Side-chain requirements of an antibody interface with DnaK suppressor protein

The target was the DnaK suppressor protein of Gammaproteobacteria: MLTQEQLLAMSEEDYMNDQQLEFFHNLLVNMKQEIREQIETAREEIGKIEYEADELDKASQEEERRLQLRFLDRQTKLLPKIDEALKRIEDGEFGFCEVTGEPITVPRLLARPTATLCAEEKIRQEQQERNYRDN

The starting binder was an antibody Fv with heavy and light variable domains: VH: EVQLVQSGAEVKKPGESLRISCKGSGYSFSSYSIEWVRQMPGKGLEWMGDIDLVESDINYSPSFQGHVTISADKSISTAYLQWSSLKASDTAMYYCARGWDKSDLAFAYWGQGTLVTVSS VL: DIVMTQTPLSLPVTPGEPASISCKSSQSHNQNSGYVVIITWYLQKPGQSPQLLIYWVSKRASGVPDRFSGSGSGTDFTLKISRVEAEDVGVYYCQNATFLGITFGQGTKLEIK

Folding the sequences together gives this model.
Amino acid sequence: MLTQEQLLAMSEEDYMNDQQLEFFHNLLVNMKQEIREQIETAREEIGKIEYEADELDKASQEEERRLQLRFLDRQTKLLPKIDEALKRIEDGEFGFCEVTGEPITVPRLLARPTATLCAEEKIRQEQQERNYRDN
Amino acid sequence: EVQLVQSGAEVKKPGESLRISCKGSGYSFSSYSIEWVRQMPGKGLEWMGDIDLVESDINYSPSFQGHVTISADKSISTAYLQWSSLKASDTAMYYCARGWDKSDLAFAYWGQGTLVTVSS
Amino acid sequence: DIVMTQTPLSLPVTPGEPASISCKSSQSHNQNSGYVVIITWYLQKPGQSPQLLIYWVSKRASGVPDRFSGSGSGTDFTLKISRVEAEDVGVYYCQNATFLGITFGQGTKLEIK
Repeated sequence: MLTQEQLLAMSEEDYMNDQQLEFFHNLLVNMKQEIREQIETAREEIGKIEYEADELDKASQEEERRLQLRFLDRQTKLLPKIDEALKRIEDGEFGFCEVTGEPITVPRLLARPTATLCAEEKIRQEQQERNYRDN
Repeated sequence: EVQLVQSGAEVKKPGESLRISCKGSGYSFSSYSIEWVRQMPGKGLEWMGDIDLVESDINYSPSFQGHVTISADKSISTAYLQWSSLKASDTAMYYCARGWDKSDLAFAYWGQGTLVTVSS
Repeated sequence: DIVMTQTPLSLPVTPGEPASISCKSSQSHNQNSGYVVIITWYLQKPGQSPQLLIYWVSKRASGVPDRFSGSGSGTDFTLKISRVEAEDVGVYYCQNATFLGITFGQGTKLEIK
């Protein structure tokens, strides 16, 4: 099982071999579990708010409820992205830009494990959008 | 050269709304994340959140989730940090920063800061 | 939540002498494969925005003098300055990044005594 230091020291020829894919699979599974725990905690806090009611506490509790619902919504939207990344590992597509097929790179995936695009493709798309808009 | 230029200092009262800006130039704005960092008077740095313009994601620190809104307008290469209702405790210097070519989470370029003062 | 603890918080140094700043995380991230460790060091000079010094634990940013070095693993990370110069005055921050977000240490104020 690779450490992060071992992963960063590997050559380009090892890119997304079985050891690297195992590393990212474990990272994504732990990320998913952490987010599920955050969602459960938020749901419990929302449930507690529903049982307390007086006029002043109610106004303060409604603000807290809004914050918790907004947090819950955002965390819930992360789960599909993690599942998609895990599926890309299963399908042999993890770590490669879905537009260009070029490596996303290990440093970027360590920072953003759910990334599907390389930065170079985004630069190309931005320049194309500018050219078409001017026409 | 890469530059991040922030909007000017603000003096506000509690309960007012505010949007501050961070304009990027000298690079492809949509290819990097923009990070927001708070520094309260005499205190250290606190990460507030980011907007990843490559993946079109917004991420917040748990301490700031729901308290601020991060957004961007790619057509003018500008990121925003917004409050719907300011508190006196929001008085601070606010920085934007951009990631580095080899890591979006090592902040190689910083704006000059926007001082926000919230007082009665 | 991951807490980054810097020591010392205040560091008076005689010019030409070495300095060392410790940054410790509340839990080990890189040895358990459940988290990524992206340790970064910044210097904020008086009246200025922070500037990047060290990224990926030990790699020096462009233009940073070689008297600055970073090291560490597990929970313990260190920034060293082999010979402190007057221009090194300011507050040093370590930064940890994981998929859960980014956390800064409290800062270490380096002063010439």

The site was largely helical. Heavy D50, D52, E55 and D104 formed salt bridges with the target's R108, R112 or both, while light V36, W56 and F99 rested against a hydrophobic surface made of target L8, L27, M31 and L110. Antibody residues are marked heavy or light and numbered sequentially along each chain, and unmarked residues belong to the target. All structures, and every verdict on whether a swap helped binding, came from computation rather than measurement.

The first design carried heavy L105→N in CDR-H3, where the leucine had rested on A111. Relative to the starting antibody, predicted affinity was raised, and this became the working design. The asparagine only grazed A111, while light S33 gained a backbone hydrogen bond to N30. A polar residue may have suited the charged surroundings, although the local contacts did not explain the gain.

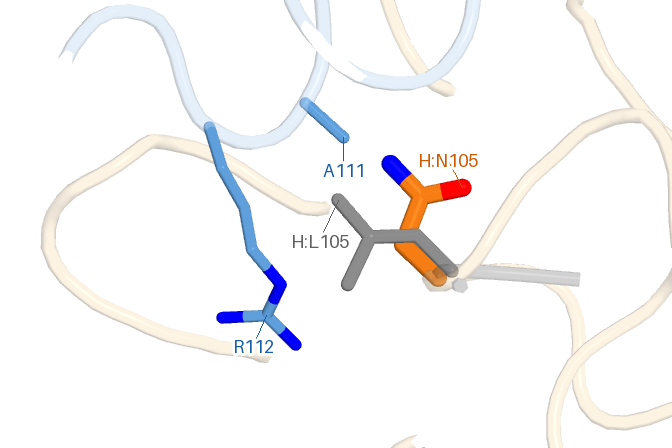
Heavy L105→N beside target A111 and R112, with the old side chain gray, the new one orange and target residues blue. Dashes in these pictures mark polar contacts in a single prediction; the text counts only contacts that most of the models share.

Heavy D57→L replaced a CDR-H2 aspartate that had formed a salt bridge with K81. The computed effect on affinity was severely detrimental. The variant could not be placed reliably on the target. Leucine is similar in size but uncharged, so loss of the pairing with lysine was the likely cause.

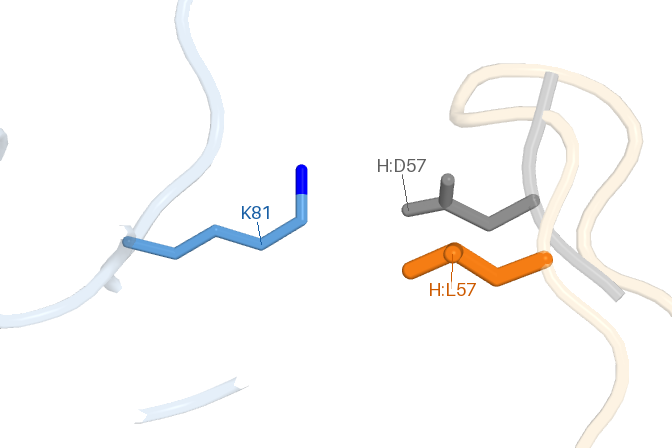
Heavy D57→L beside target K81.

The next design combined heavy D52→W, heavy V54→W and light H29→N. The aspartate had bridged R108 and R112, the valine had lain against R108, L117 and A119, and the histidine had hydrogen-bonded to E34. Modelled engagement of the target waned sharply, and no dependable binding arrangement emerged. Two bulky rings may have crowded the arginines while removing a countercharge, but no single swap could be blamed.

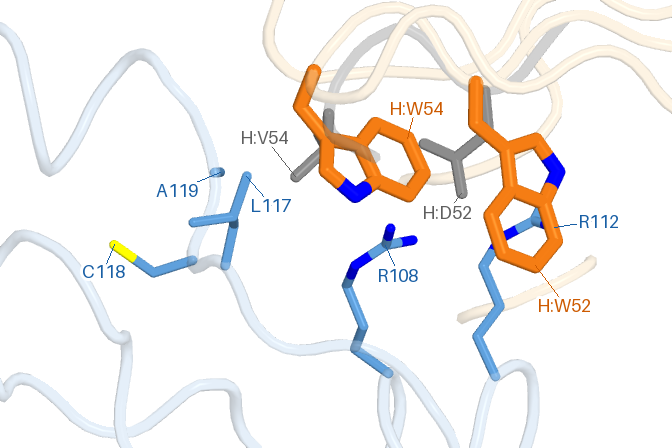
Heavy V54→W and D52→W with target R108, R112, L117, C118 and A119.

Light L100→F enlarged a CDR-L3 residue that had touched E34 and Q38. The swap boosted predicted affinity and was carried forward. The phenylalanine lay against M31, E34 and I35 and made a backbone hydrogen bond to R74. Heavy P62 reached F71 and heavy Q65 and H67 reached R70, while some light-chain contacts with N30 and E34 disappeared. The ring probably covered the hydrophobic side of the helix better, shifting the antibody as it did so.

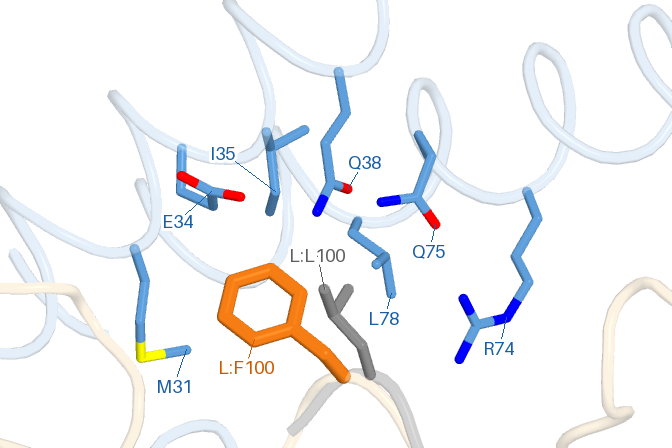
Light L100→F among target M31, E34, I35, Q38, R74, Q75 and L78.

Heavy D101→E, light Q31→P and light I38→S were introduced together. The aspartate had lacked a stable contact, the glutamine had touched F23 and L27 and hydrogen-bonded to N30 and the L2 backbone, and the isoleucine had met A111. The combination was predicted to raise binding, and all three swaps entered the working design. The proline kept the F23 contact and the backbone bond to N30, the glutamate brushed P107, and the serine had no lasting partner. Heavy S33 gained a hydrogen bond to R112 and heavy D104 a salt bridge to R108, while heavy P62 and H67 lost their recent contacts. Proline may have stiffened CDR-L1, but its contribution was not isolated.

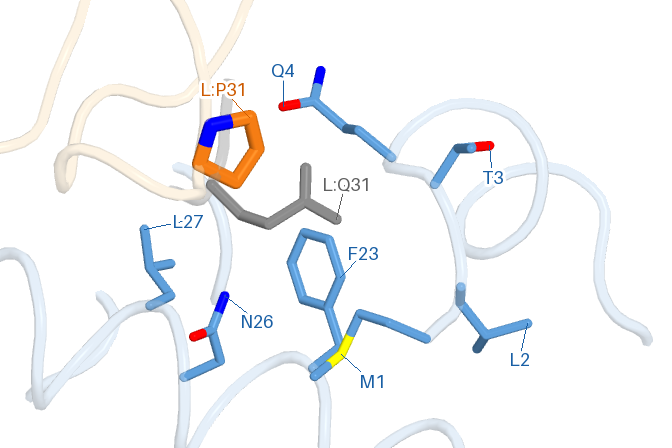
Light Q31→P with target M1, L2, T3, Q4, F23, N26 and L27.

Light S33→L altered a CDR-L1 serine that had only skimmed N30 and E34. The prediction pointed to no real difference, and the working design was retained. Leucine met the same residues just as lightly, apparently finding no pocket to fill.

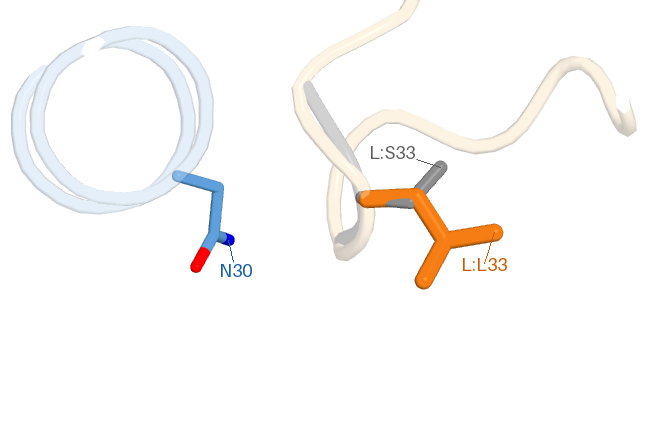
Light S33→L beside target N30.

Heavy V54→T placed a hydroxyl where valine had nestled against R108, L117, C118 and A119. Relative to the working design, computed affinity was neither raised nor lowered, so the valine stayed. Threonine retained L117 and C118, suggesting that its similar branched shape preserved enough of the fit.

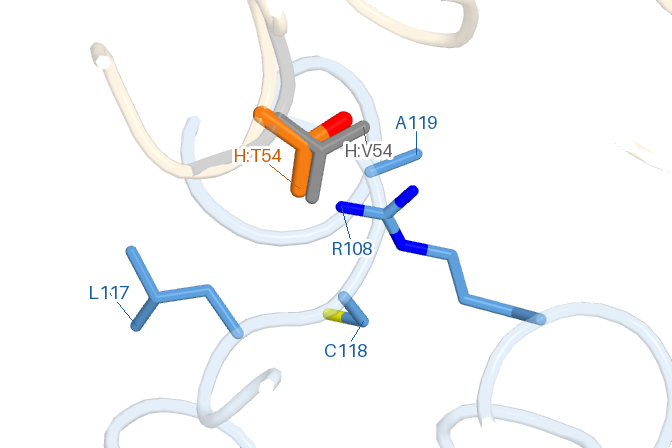
Heavy V54→T with target R108, L117, C118 and A119.

Light K59→N removed a positive charge from a CDR-L2 position with no persistent target contact. No effect on affinity was expected from the calculation, and the swap was not kept. The asparagine also lacked a partner, probably lying too far away to matter.

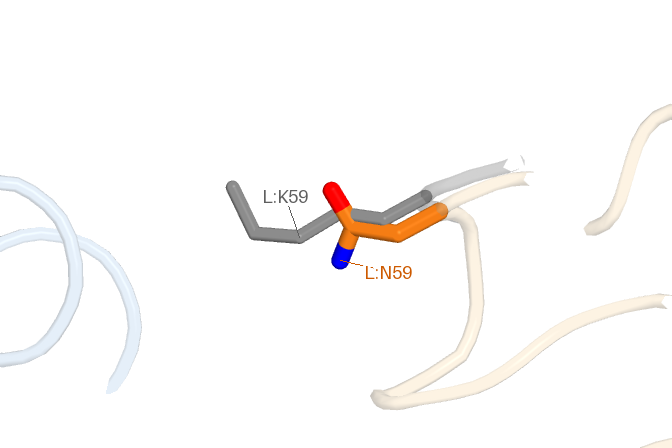
Light K59→N, with no target residue near enough to be drawn.

Another design joined heavy D57→E, heavy S103→T and light V36→I. The original residues had, respectively, paired with K81, grazed P107 and rested on L27 and L110. Predicted engagement persisted essentially unchanged, and the working design stood. Each replacement reproduced its predecessor's contacts, although heavy D104 lost its packing against R108 and A111. The surviving K81 salt bridge supported the view that charge mattered more than length at heavy position 57.

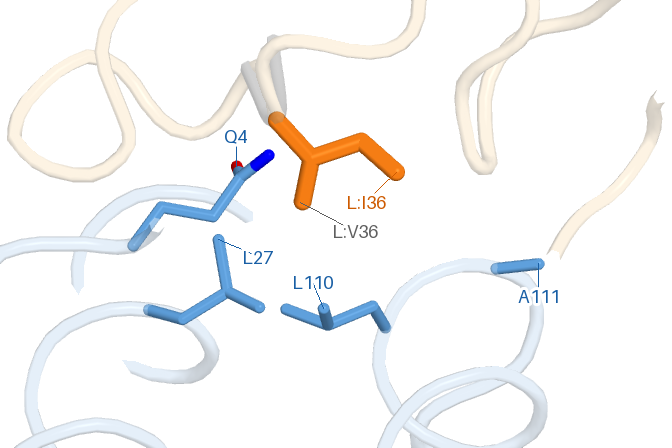
Light V36→I with target Q4, L27, L110 and A111.

Light N32→S shortened a residue that had hydrogen-bonded to N26 and, through its backbone, to N30. The swap spared modelled affinity but was not adopted. Only the backbone bond remained, implying that the link to N26 contributed little.

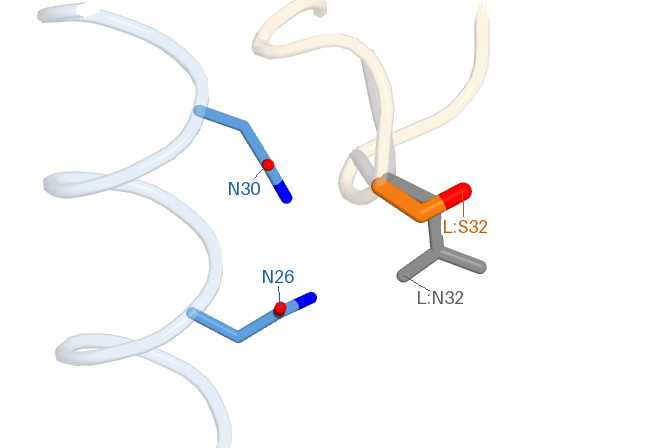
Light N32→S beside target N26 and N30.

Heavy S30→D, heavy V54→L and light G34→V came next. The serine had hydrogen-bonded to E120, the valine had sat against R108 and L117 to A119, and the glycine had lightly touched L27, N30 and M31. Introducing these swaps was predicted to lower binding greatly, and they were discarded. The aspartate made no stable contact, the leucine kept only L117 and C118, and the new valine grazed L27 and N30. Nearby, light P31 lost its contact with F23, and light N32 and Y35 their hydrogen bonds to N26 and Q38. Repulsion from E120, a poorer leucine fit and distortion of CDR-L1 were all plausible and could not be separated.

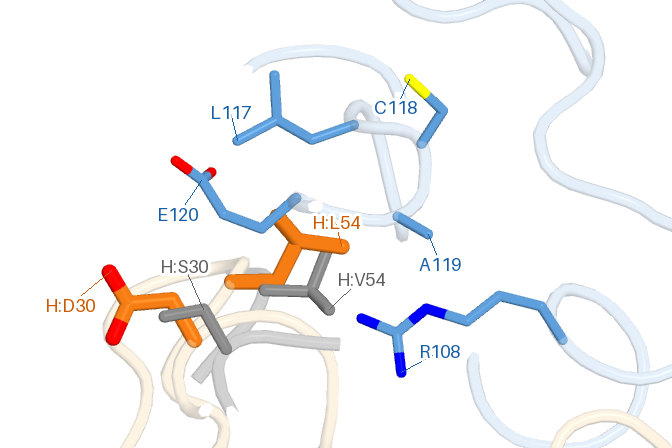
Heavy V54→L and S30→D with target R108, L117, C118, A119 and E120.

Heavy L53→F changed a CDR-H2 leucine that had no regular partner on the target. The computed result was probably no real difference, and leucine was retained. The phenylalanine made a backbone hydrogen bond to K122, and heavy S28 met I123. R112 exchanged heavy S33 and D50 for heavy E55 and D57, so gains and losses may have cancelled.

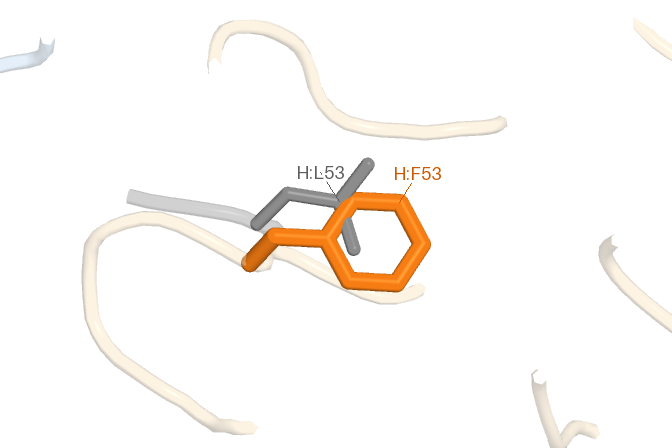
Heavy L53→F, with no target residue near enough to be drawn.

Light S33→Y returned to the serine at the fringe of N30 and E34. Predicted affinity neither rose nor fell appreciably, leaving the working design in place. Tyrosine made the same glancing contacts, although heavy E55 gained a hydrogen bond to T116. As with leucine, the extra bulk seemed to go unused.

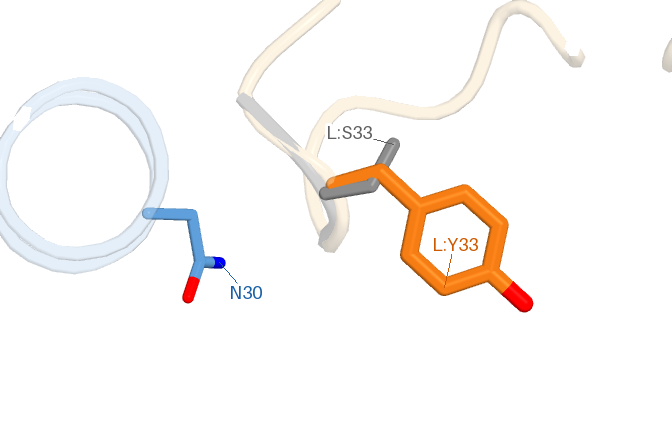
Light S33→Y beside target N30.

Heavy E35→L, D52→E and S103→Y were then combined. The glutamate had brushed R112, the aspartate had paired with both R108 and R112, and the serine had grazed P107. The modelled effect on affinity was detrimental, and the set was dropped. Neither leucine nor tyrosine held a contact. Heavy E52 bridged to R108 and still lay against R112, but without a salt bridge to it. Heavy S33 lost its bond to R112, and heavy E55 replaced heavy D104 in pairing with R108. Poorer charge compensation around R112 was a likely cause, though not assignable to one swap.

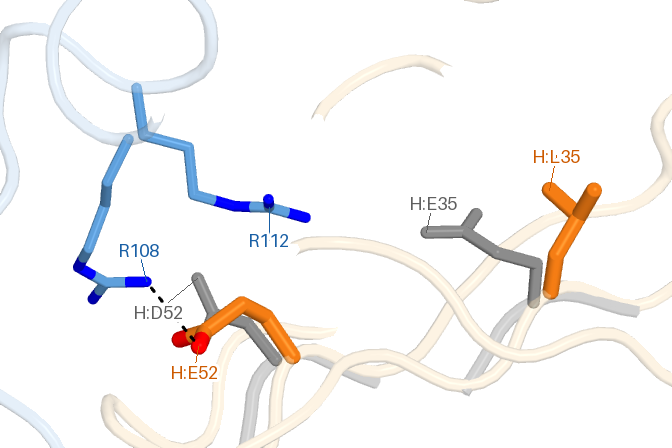
Heavy D52→E and E35→L with target R108 and R112.

Heavy D104→T neutralized a CDR-H3 residue that had formed a salt bridge with R108 and pressed against it and A111. Computed engagement remained about level, and the aspartate was kept. Threonine still leaned on R108, while R112 traded heavy S33 and D50 for heavy D57. The neighbouring acids may have made this charge dispensable.

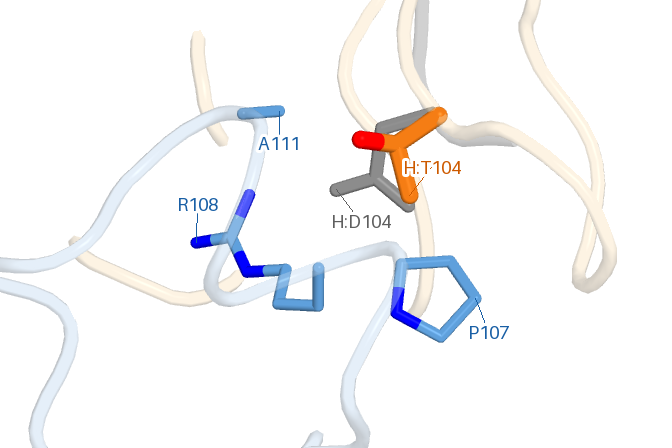
Heavy D104→T with target P107, R108 and A111.

Heavy N59→Y enlarged a CDR-H2 residue that had scarcely reached R112. The swap left predicted affinity much as it was and was not retained. The ring settled against R112 and heavy E55 gained a hydrogen bond to T116, but these additions apparently offered little net benefit.

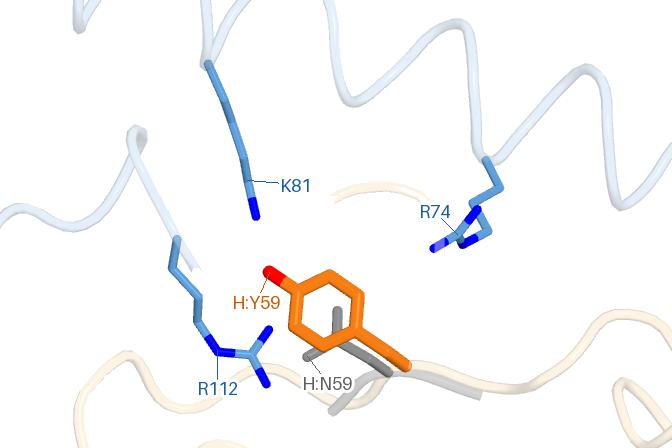
Heavy N59→Y with target R74, K81 and R112.

The best design overall carried heavy D101→E and L105→N with light Q31→P, I38→S and L100→F. It was predicted to bind far better than the starting antibody, through a confidently modelled interface.

Its sequence was: VH: EVQLVQSGAEVKKPGESLRISCKGSGYSFSSYSIEWVRQMPGKGLEWMGDIDLVESDINYSPSFQGHVTISADKSISTAYLQWSSLKASDTAMYYCARGWEKSDNAFAYWGQGTLVTVSS VL: DIVMTQTPLSLPVTPGEPASISCKSSQSHNPNSGYVVSITWYLQKPGQSPQLLIYWVSKRASGVPDRFSGSGSGTDFTLKISRVEAEDVGVYYCQNATFFGITFGQGTKLEIK

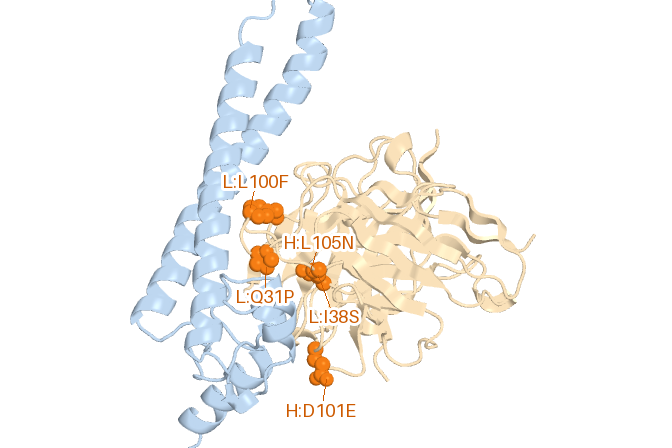
The final complex, with the target pale blue, the binder pale orange and side chains that differ from the start as orange spheres.

Taken together, the predictions favored an acidic heavy-chain surface beside a hydrophobic light-chain one. Heavy D50 and D52 met the arginine patch of R108 and R112, and an acid at heavy position 57 met K81. A compact branched residue suited heavy position 54 against L117 and C118, while heavy S30 and K74 complemented E120. On the light chain, V36, W56 and F99 covered nonpolar surface, phenylalanine was preferred to leucine at position 100 beside I35, and light P31 lay against F23 as part of a favorable combination. Asparagine was preferred to leucine at heavy position 105.

Added bulk at light position 33 or heavy positions 53 and 59 brought no expected gain. The clearest swap to avoid was a hydrophobic replacement for the acid facing K81. With less certainty, because the swaps came in groups, the predictions also disfavored enlarging heavy positions 52 and 54, stripping acids from around R112, placing an acid opposite E120, and replacing light G34 with a branched residue.